The target is a YopX domain-containing protein from Paenibacillaceae. Its binding site spans strands and loops from about residue 20 to 46, together with two residues near the N terminus, and mixes hydrophobic and acidic side chains.

Target sequence: MREIKFRGKRVDNGEWVYGNLIGTDAIVGEIVDFTDEYFNTEFWYRVDPKTVGQYTGLKDRNSMEIYEGDIVHIIDNGFADKNDIQDFEEWLKDEDVISHEIDDEGWITYKYSRTKDVVVMDRFPVYWLKDETFGYEGEDLIYPSDCEVIGNIHEDTGQEEEE

Starting sequence of the 86-residue minibinder: EVSFELNEELGELAAELAFEDFEDVIELAEENPDLTLIESEITNSDGDKVLKVATLTDKDGGTVVFIFAYVNGELISAIAYEQEEN

This is the structural model for those sequences.
């Protein structure tokens, strides 16, 4: 798998463009032709380098492509002892539990909605998500199927994550 | 369709560094942690023409772009140029 692509905001109109990156500030389409003096692409746009982000190669739970700089909401996993919980129904609400399972010994495995969204930071196959709770120290292994893109750090585009 | 024209110095840096193909630039970046590497690849629809692009930025913001052109996997041209800052 070698899908290398980028996005950036065009300097001429502020709209996002997706494609191949040349240098730090040009996003281009596929090659139409080339010679030893020049090459033609389907399109060529100058972009603001500060907005450039690489496609991570991964898609979120809604099949939206995840780019560096995206802001994602996370559904995470939890583990708890039911014997330590005084009011189970209140605990489910307080922890934003989506689903759970309790074994014979009282252990709860559950999924919950994280209250704090994170920024996707890494362009390479290993994902390093910025977790505001841990600052820049924590690196969580987060499955893409447990993420939902809700925007990006350059503007809140929504990118169709609002269902 | 849009032409992308190079108005920059051709190939001089690549020739001075004796780079034979794209992987030499990648190896340079791996050996020098102060360099930031951005890789990109541009193909035609048939997949027989490929431009492999490596953009290296040093800690002071100096940026050099390497472009290696391949036809059916055989290197036919290479250029390098300094990207203007700002």
């Amino acid at each position: 798998m070698r899908e290398i692509k980028f996005r950036g905001k065009r300097v001429d109109n502020g709209e996002w463009v997706y494609g191949n990156l040349i240098g730090t500030d040009a996003i281009v389409g596929e090659i139409v032709d080339f010679t030893d003096e020049y090459f033609n692409t389907e399109f060529w746009y100058r972009v603001d380098p500060k907005t450039v982000g690489q496609y991570t190669g991964l898609k979120d739970r809604n099949s939206m492509e995840i780019y560096e700089g995206d802001i994602v909401h996370i559904i995470d996993n939890g583990f708890a002892d039911k014997n330590d919980i005084q009011d189970f129904e209140e605990w489910l609400k307080d922890e934003d539990v989506i689903s759970h399972e309790i074994d014979d010994e009282g252990w709860i495995t559950y999924k919950y909605s994280r209250t704090k969204d994170v920024v996707v930071m890494d362009r390479f196959p290993v994902y390093w998500l910025k977790d505001e709770t841990f600052g820049y120290e924590g690196e969580d292994l987060i499955y893409p199927s447990d993420c939902e893109v809700i925007g990006n750090i350059h503007e809140d585009t929504g990118q169709e994550e609002e269902e | 369709e849009v032409s992308f024209e190079l108005n920059e110095e051709l190939g001089e840096l690549a020739a001075e560094l004796a780079f034979e193909d794209f992987e030499d630039v990648i190896e340079l970046a791996e050996e020098n942690p102060d360099l930031t590497l951005i890789e990109s690849e541009i193909t035609n629809s048939d997949g027989d023409k490929v431009l492999k692009v490596a953009t290296l930025t040093d800690k002071d913001g100096g940026t050099v772009v390497f472009i290696f052109a391949y036809v059916n996997g055989e290197l036919i041209s290479a250029i390098a140029y300094e990207q203007e800052e700002n």

All structures and effects of sequence changes here are inferred by computation, not measured. Each round makes replacements in the working design, the best binder so far, and is compared with it. Residues belong to the binder unless marked as the target's.

Problem. Is I42L/V53Y predicted to weaken or strengthen the binder's association with the target?

Solution. It is predicted to weaken it greatly. On strand 2, I42 nestles among target N20, I22, V28, E30 and I31, while V53 on strand 3 also meets target I22. The variant has no reliable pose. Leucine's different branching or tyrosine's bulk may spoil this shared patch.

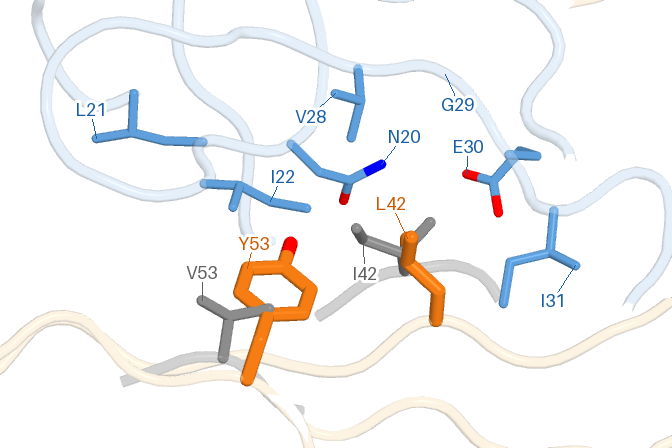
I42L/V53Y near target N20, I22, V28 and I31, with old side chains gray, new ones orange and target residues blue. Only one of the repeated predictions is pictured each time, with dashes for its possible hydrogen bonds; the discussion ignores those that don't recur across predictions.

Problem. Comment on whether F4W/S45Q favours or disfavours predicted binding.

Solution. It does neither. F4 on strand 1 lies against target F39 and W44 and forms a backbone hydrogen bond with the former. Tryptophan loses that bond and rests on target D36, Y38 and F39, perhaps an even trade. Loop position 45 only grazes target E30 and I31 either way.

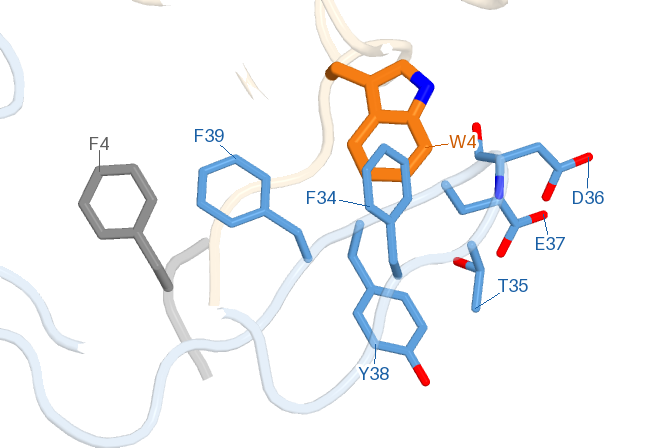
F4W beside target D36, Y38 and F39, with the old binder overlaid on the new pose.

Problem. Would you expect I38T/V71K to destabilise the complex?

Solution. No, predicted stability stays about the same. On strand 2, the smaller threonine keeps target F6 but loses target L21. On strand 4, lysine gives up valine's contact with target F34. Both lost contacts appear dispensable.

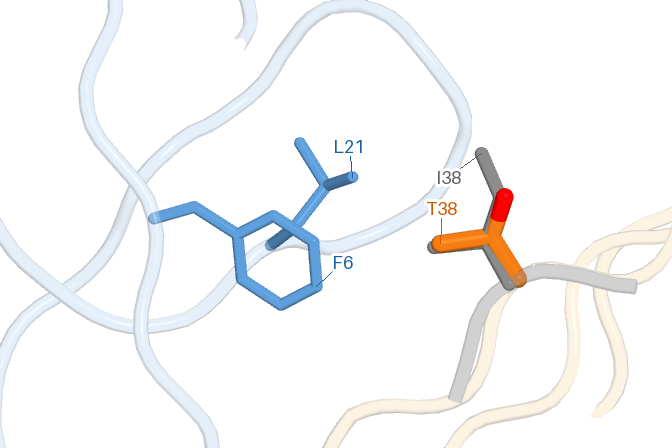
I38T beside target F6 and L21.

Problem. How does predicted binding shift, if at all, with E1K/F4N?

Solution. It hardly shifts. Position 1 leaves target V32, and asparagine retains none of F4's steady contacts. Hydrogen bonds from V2 to target T41 and from S3 to target N40 also vanish. Tolerance of so much loss suggests that the N terminus is not the main anchor.

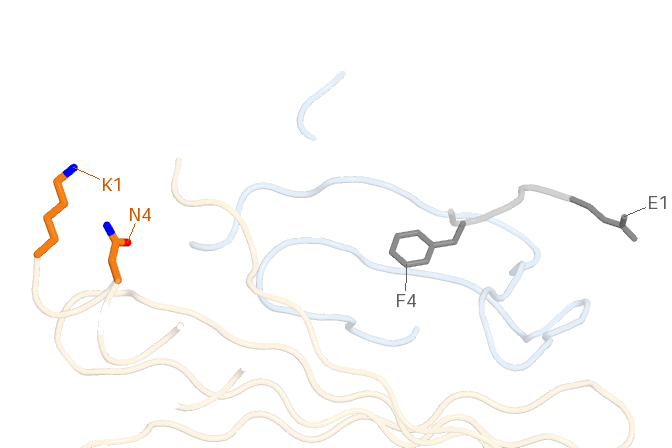
E1K/F4N with the old binder overlaid on the new pose and no target residue near enough to draw.

Problem. How would you describe the impact of E1Q/I42K on predicted binding?

Solution. Strongly negative, most likely. Q1 still touches target V32. K42 gains a salt bridge with target E30 but loses target I22 and V28, and neighbouring T43 loses its backbone hydrogen bond to target I31. The charge pair probably cannot repay the lost hydrophobic packing and backbone pairing.

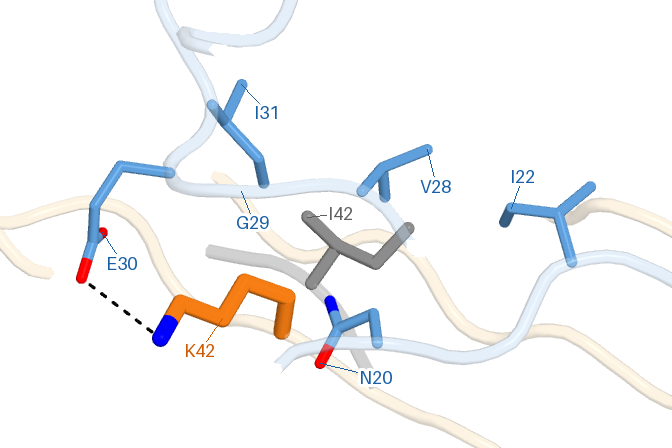
I42K among target I22, V28, E30 and I31.

Problem. Does V2N/L51V weaken or strengthen the modelled association?

Solution. It strengthens it, and this variant becomes the working design. N2 keeps valine's backbone bond with target T41, adds hydrogen bonds to the backbone of target T41 and E42, and packs against target T41 and F43 instead of W44. An amide suits such exposed backbone. On strand 3, V51 retains leucine's partners, target I31, F34 and F39. The gain comes despite E1 leaving target V32 and K49 losing its salt bridge with target D33. Neither replacement can be credited alone.

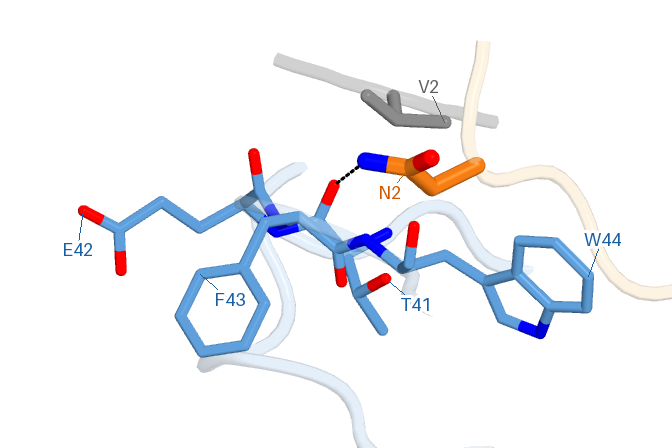
V2N beside target T41, E42, F43 and W44.

Problem. Is N44E/T55Y expected to favour or disfavour binding?

Solution. It heavily disfavours predicted binding. Loop residue N44 touches target I31, while T55 on strand 3 sits against target G23 and hydrogen-bonds to its backbone. The variant's pose is too uncertain to read. Tyrosine may not fit so close to the backbone, or glutamate may be repelled by the acidic surroundings.

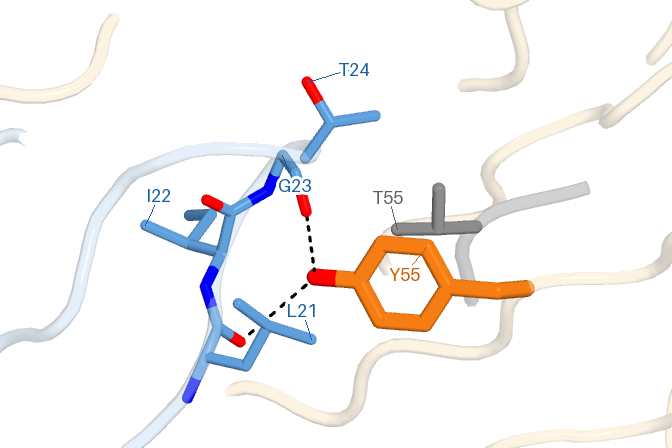
T55Y near target I22, G23 and T24.

Problem. Would you expect E39D/I42V to destabilise the complex?

Solution. Yes, the modelled complex is likely destabilised. Position 39 on strand 2 merely brushes target I4 and F6 with either acid. Valine, one carbon shorter than I42, loses target I22 and F39, the latter a contact present in the current working design. An underfilled pocket is the likelier cause.

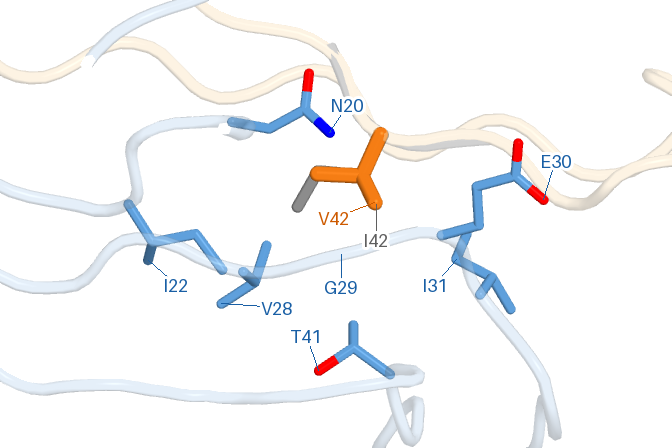
I42V among target N20, I22, V28 and I31.

Problem. Can you tell how predicted binding shifts with F4I/V51A?

Solution. It stays roughly level. I4 keeps its backbone bond and packing with target F39 and still meets target W44, but loses target I22 and V28, which F4 now reaches. A51 keeps target F39 and loses I31 and F34. The returning salt bridge from K49 to target D33 may compensate, along with added packing by N2 and S3.

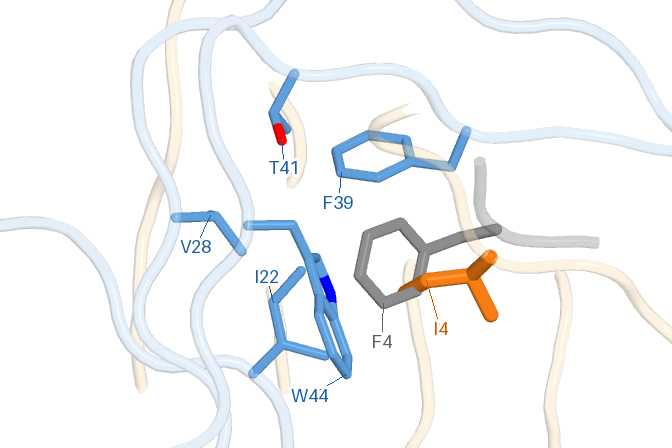
F4I near target I22, V28, F39 and W44.

Problem. What impact is K49V/T63I expected to have on binding?

Solution. A positive one, most likely, and both replacements join the working design. V49 on strand 3 meets target F34 as lysine did, but without a charge. On strand 4, I63 packs against target T24, which threonine only skimmed. L6 gains target F34, V51 loses it, and I76 moves from it to target D36. Both new side chains are hydrophobic and favour strands, so better packing or a steadier sheet could explain the gain.

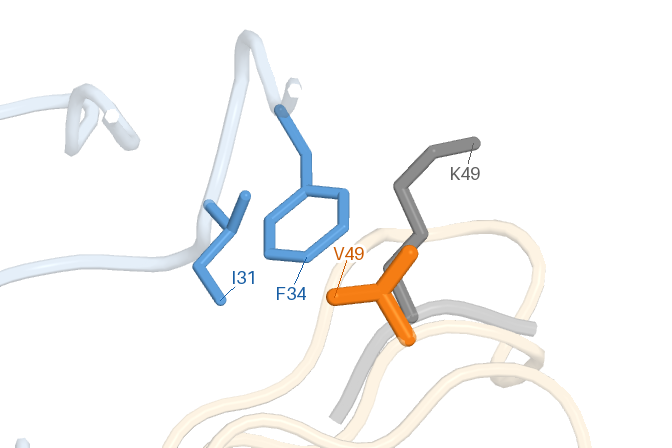
K49V beside target I31 and F34.

Problem. Does I38H/V53K weaken or strengthen the predicted association?

Solution. It weakens it sharply, and no dependable pose emerges. The replacements put polar groups where I38 met target F6 and L21 and where V53 met target I22. Since position 38 tolerates threonine and the other variant at 53 also fared badly, suspicion falls on lysine, though histidine may contribute.

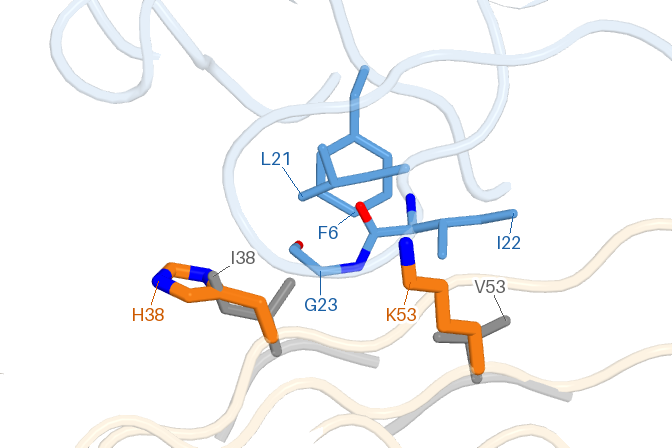
I38H/V53K near target F6, L21 and I22, with the variant overlaid on the earlier design's pose.

Problem. Comment on whether S3T/L6F favours or disfavours modelled binding.

Solution. It does neither. T3 keeps serine's hydrogen bond to target N40 and adds packing on target Y38. Phenylalanine at loop position 6 preserves leucine's contacts with target F34, E37, Y38 and F39 and adds D36. I76 regains target F34, and S77 bonds to the backbone of target D36. These extra contacts bring no evident benefit.

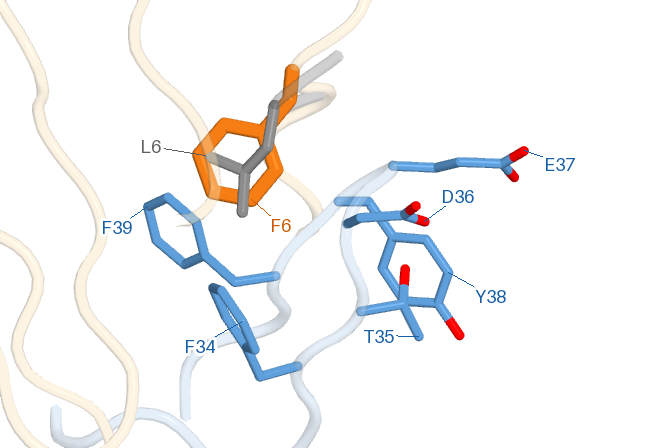
L6F beside target F34, D36, E37, Y38 and F39.

Problem. Would you expect S3T/E82K to destabilise the complex?

Solution. No, predicted stability is essentially unchanged. T3 again keeps target N40 and adds Y38. Position 82 on strand 5 makes no lasting target contact with either charge, which probably explains why the reversal is tolerated.

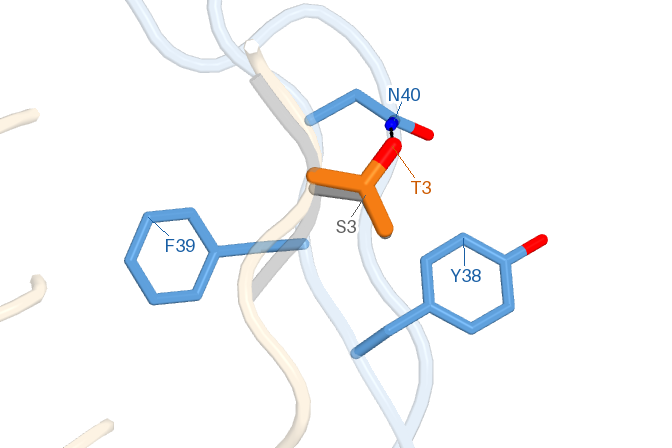
S3T beside target Y38, F39 and N40.

Problem. Which way, if any, does predicted binding shift with N7S/I63Y?

Solution. It shifts far downward. Loop position 7 loses only a glancing contact with target E37. Y63 still packs on target T24, but Q83 loses its hydrogen bonds to that residue. The bulky ring plausibly crowds out this polar pairing.

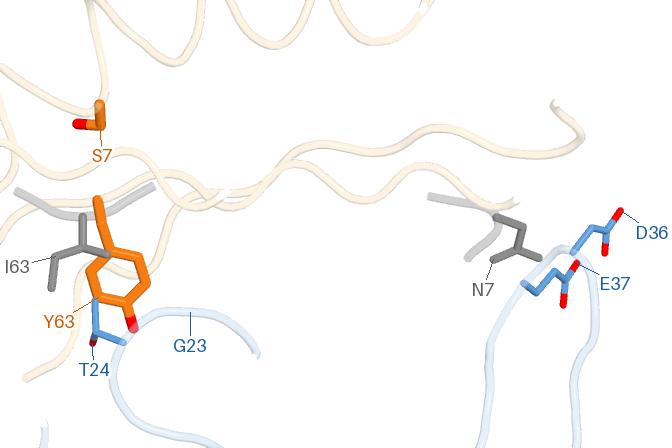
N7S/I63Y near target G23, T24, D36 and E37.

Problem. How would you describe the expected impact of V49W/V65E on binding?

Solution. Very negative, most likely. W49 extends beyond target F34 to I31, V32 and D33, and I76 regains target F34. E65 on strand 4 stays against target G23, but T55 loses both its bond and packing there, and I38 loses target L21. A carboxylate in that close space may be responsible, or tryptophan may lever the binder away.

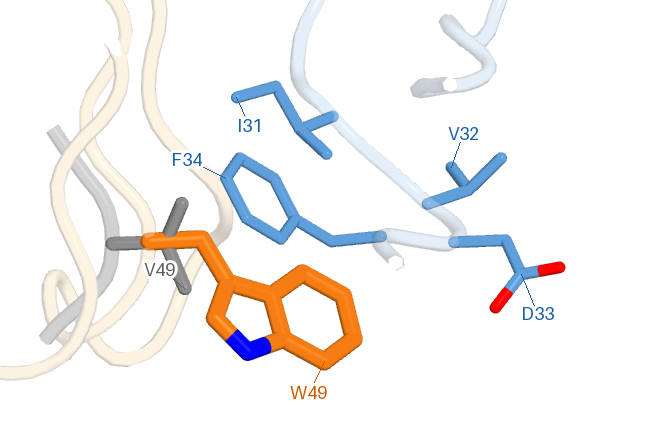
V49W beside target I31, V32, D33 and F34.

The best design overall carries V2N/K49V/L51V/T63I and is predicted to bind far better than the start, with a confidently modelled interface.

Final sequence: ENSFELNEELGELAAELAFEDFEDVIELAEENPDLTLIESEITNSDGDVVVKVATLTDKDGGIVVFIFAYVNGELISAIAYEQEEN

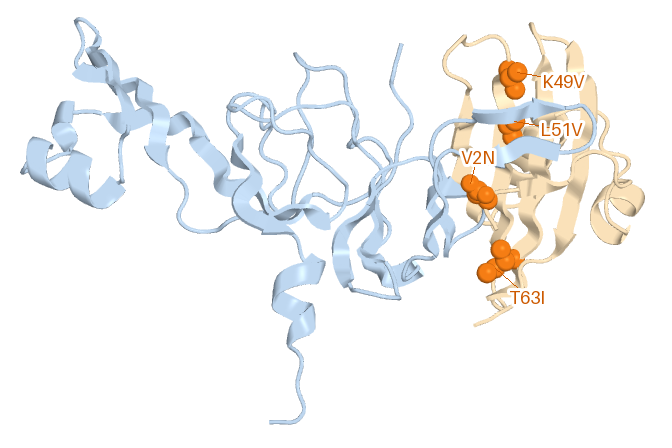
The final complex, with the target pale blue, the binder pale orange and side chains changed from the start as orange spheres.

Although replacements came in pairs, the predictions favour a close-fitting hydrophobic centre: isoleucine at 42 against target I22, V28 and I31, valine at 53 against target I22, and T43 paired with the backbone of target I31. Around target G23 and T24, they favour compact, uncharged T55, I63 and V65, with room for Q83 to hydrogen-bond. The improved designs also carry valines at 49 and 51, near target F34 and F39, and asparagine at 2 against the backbone of target T41.

Positions 3, 4, 6, 71 and 82 appear forgiving. The predictions argue against reshaping I42, putting charge at 42, 53 or 65, or placing large aromatics at 53, 55 or 63, and possibly 49.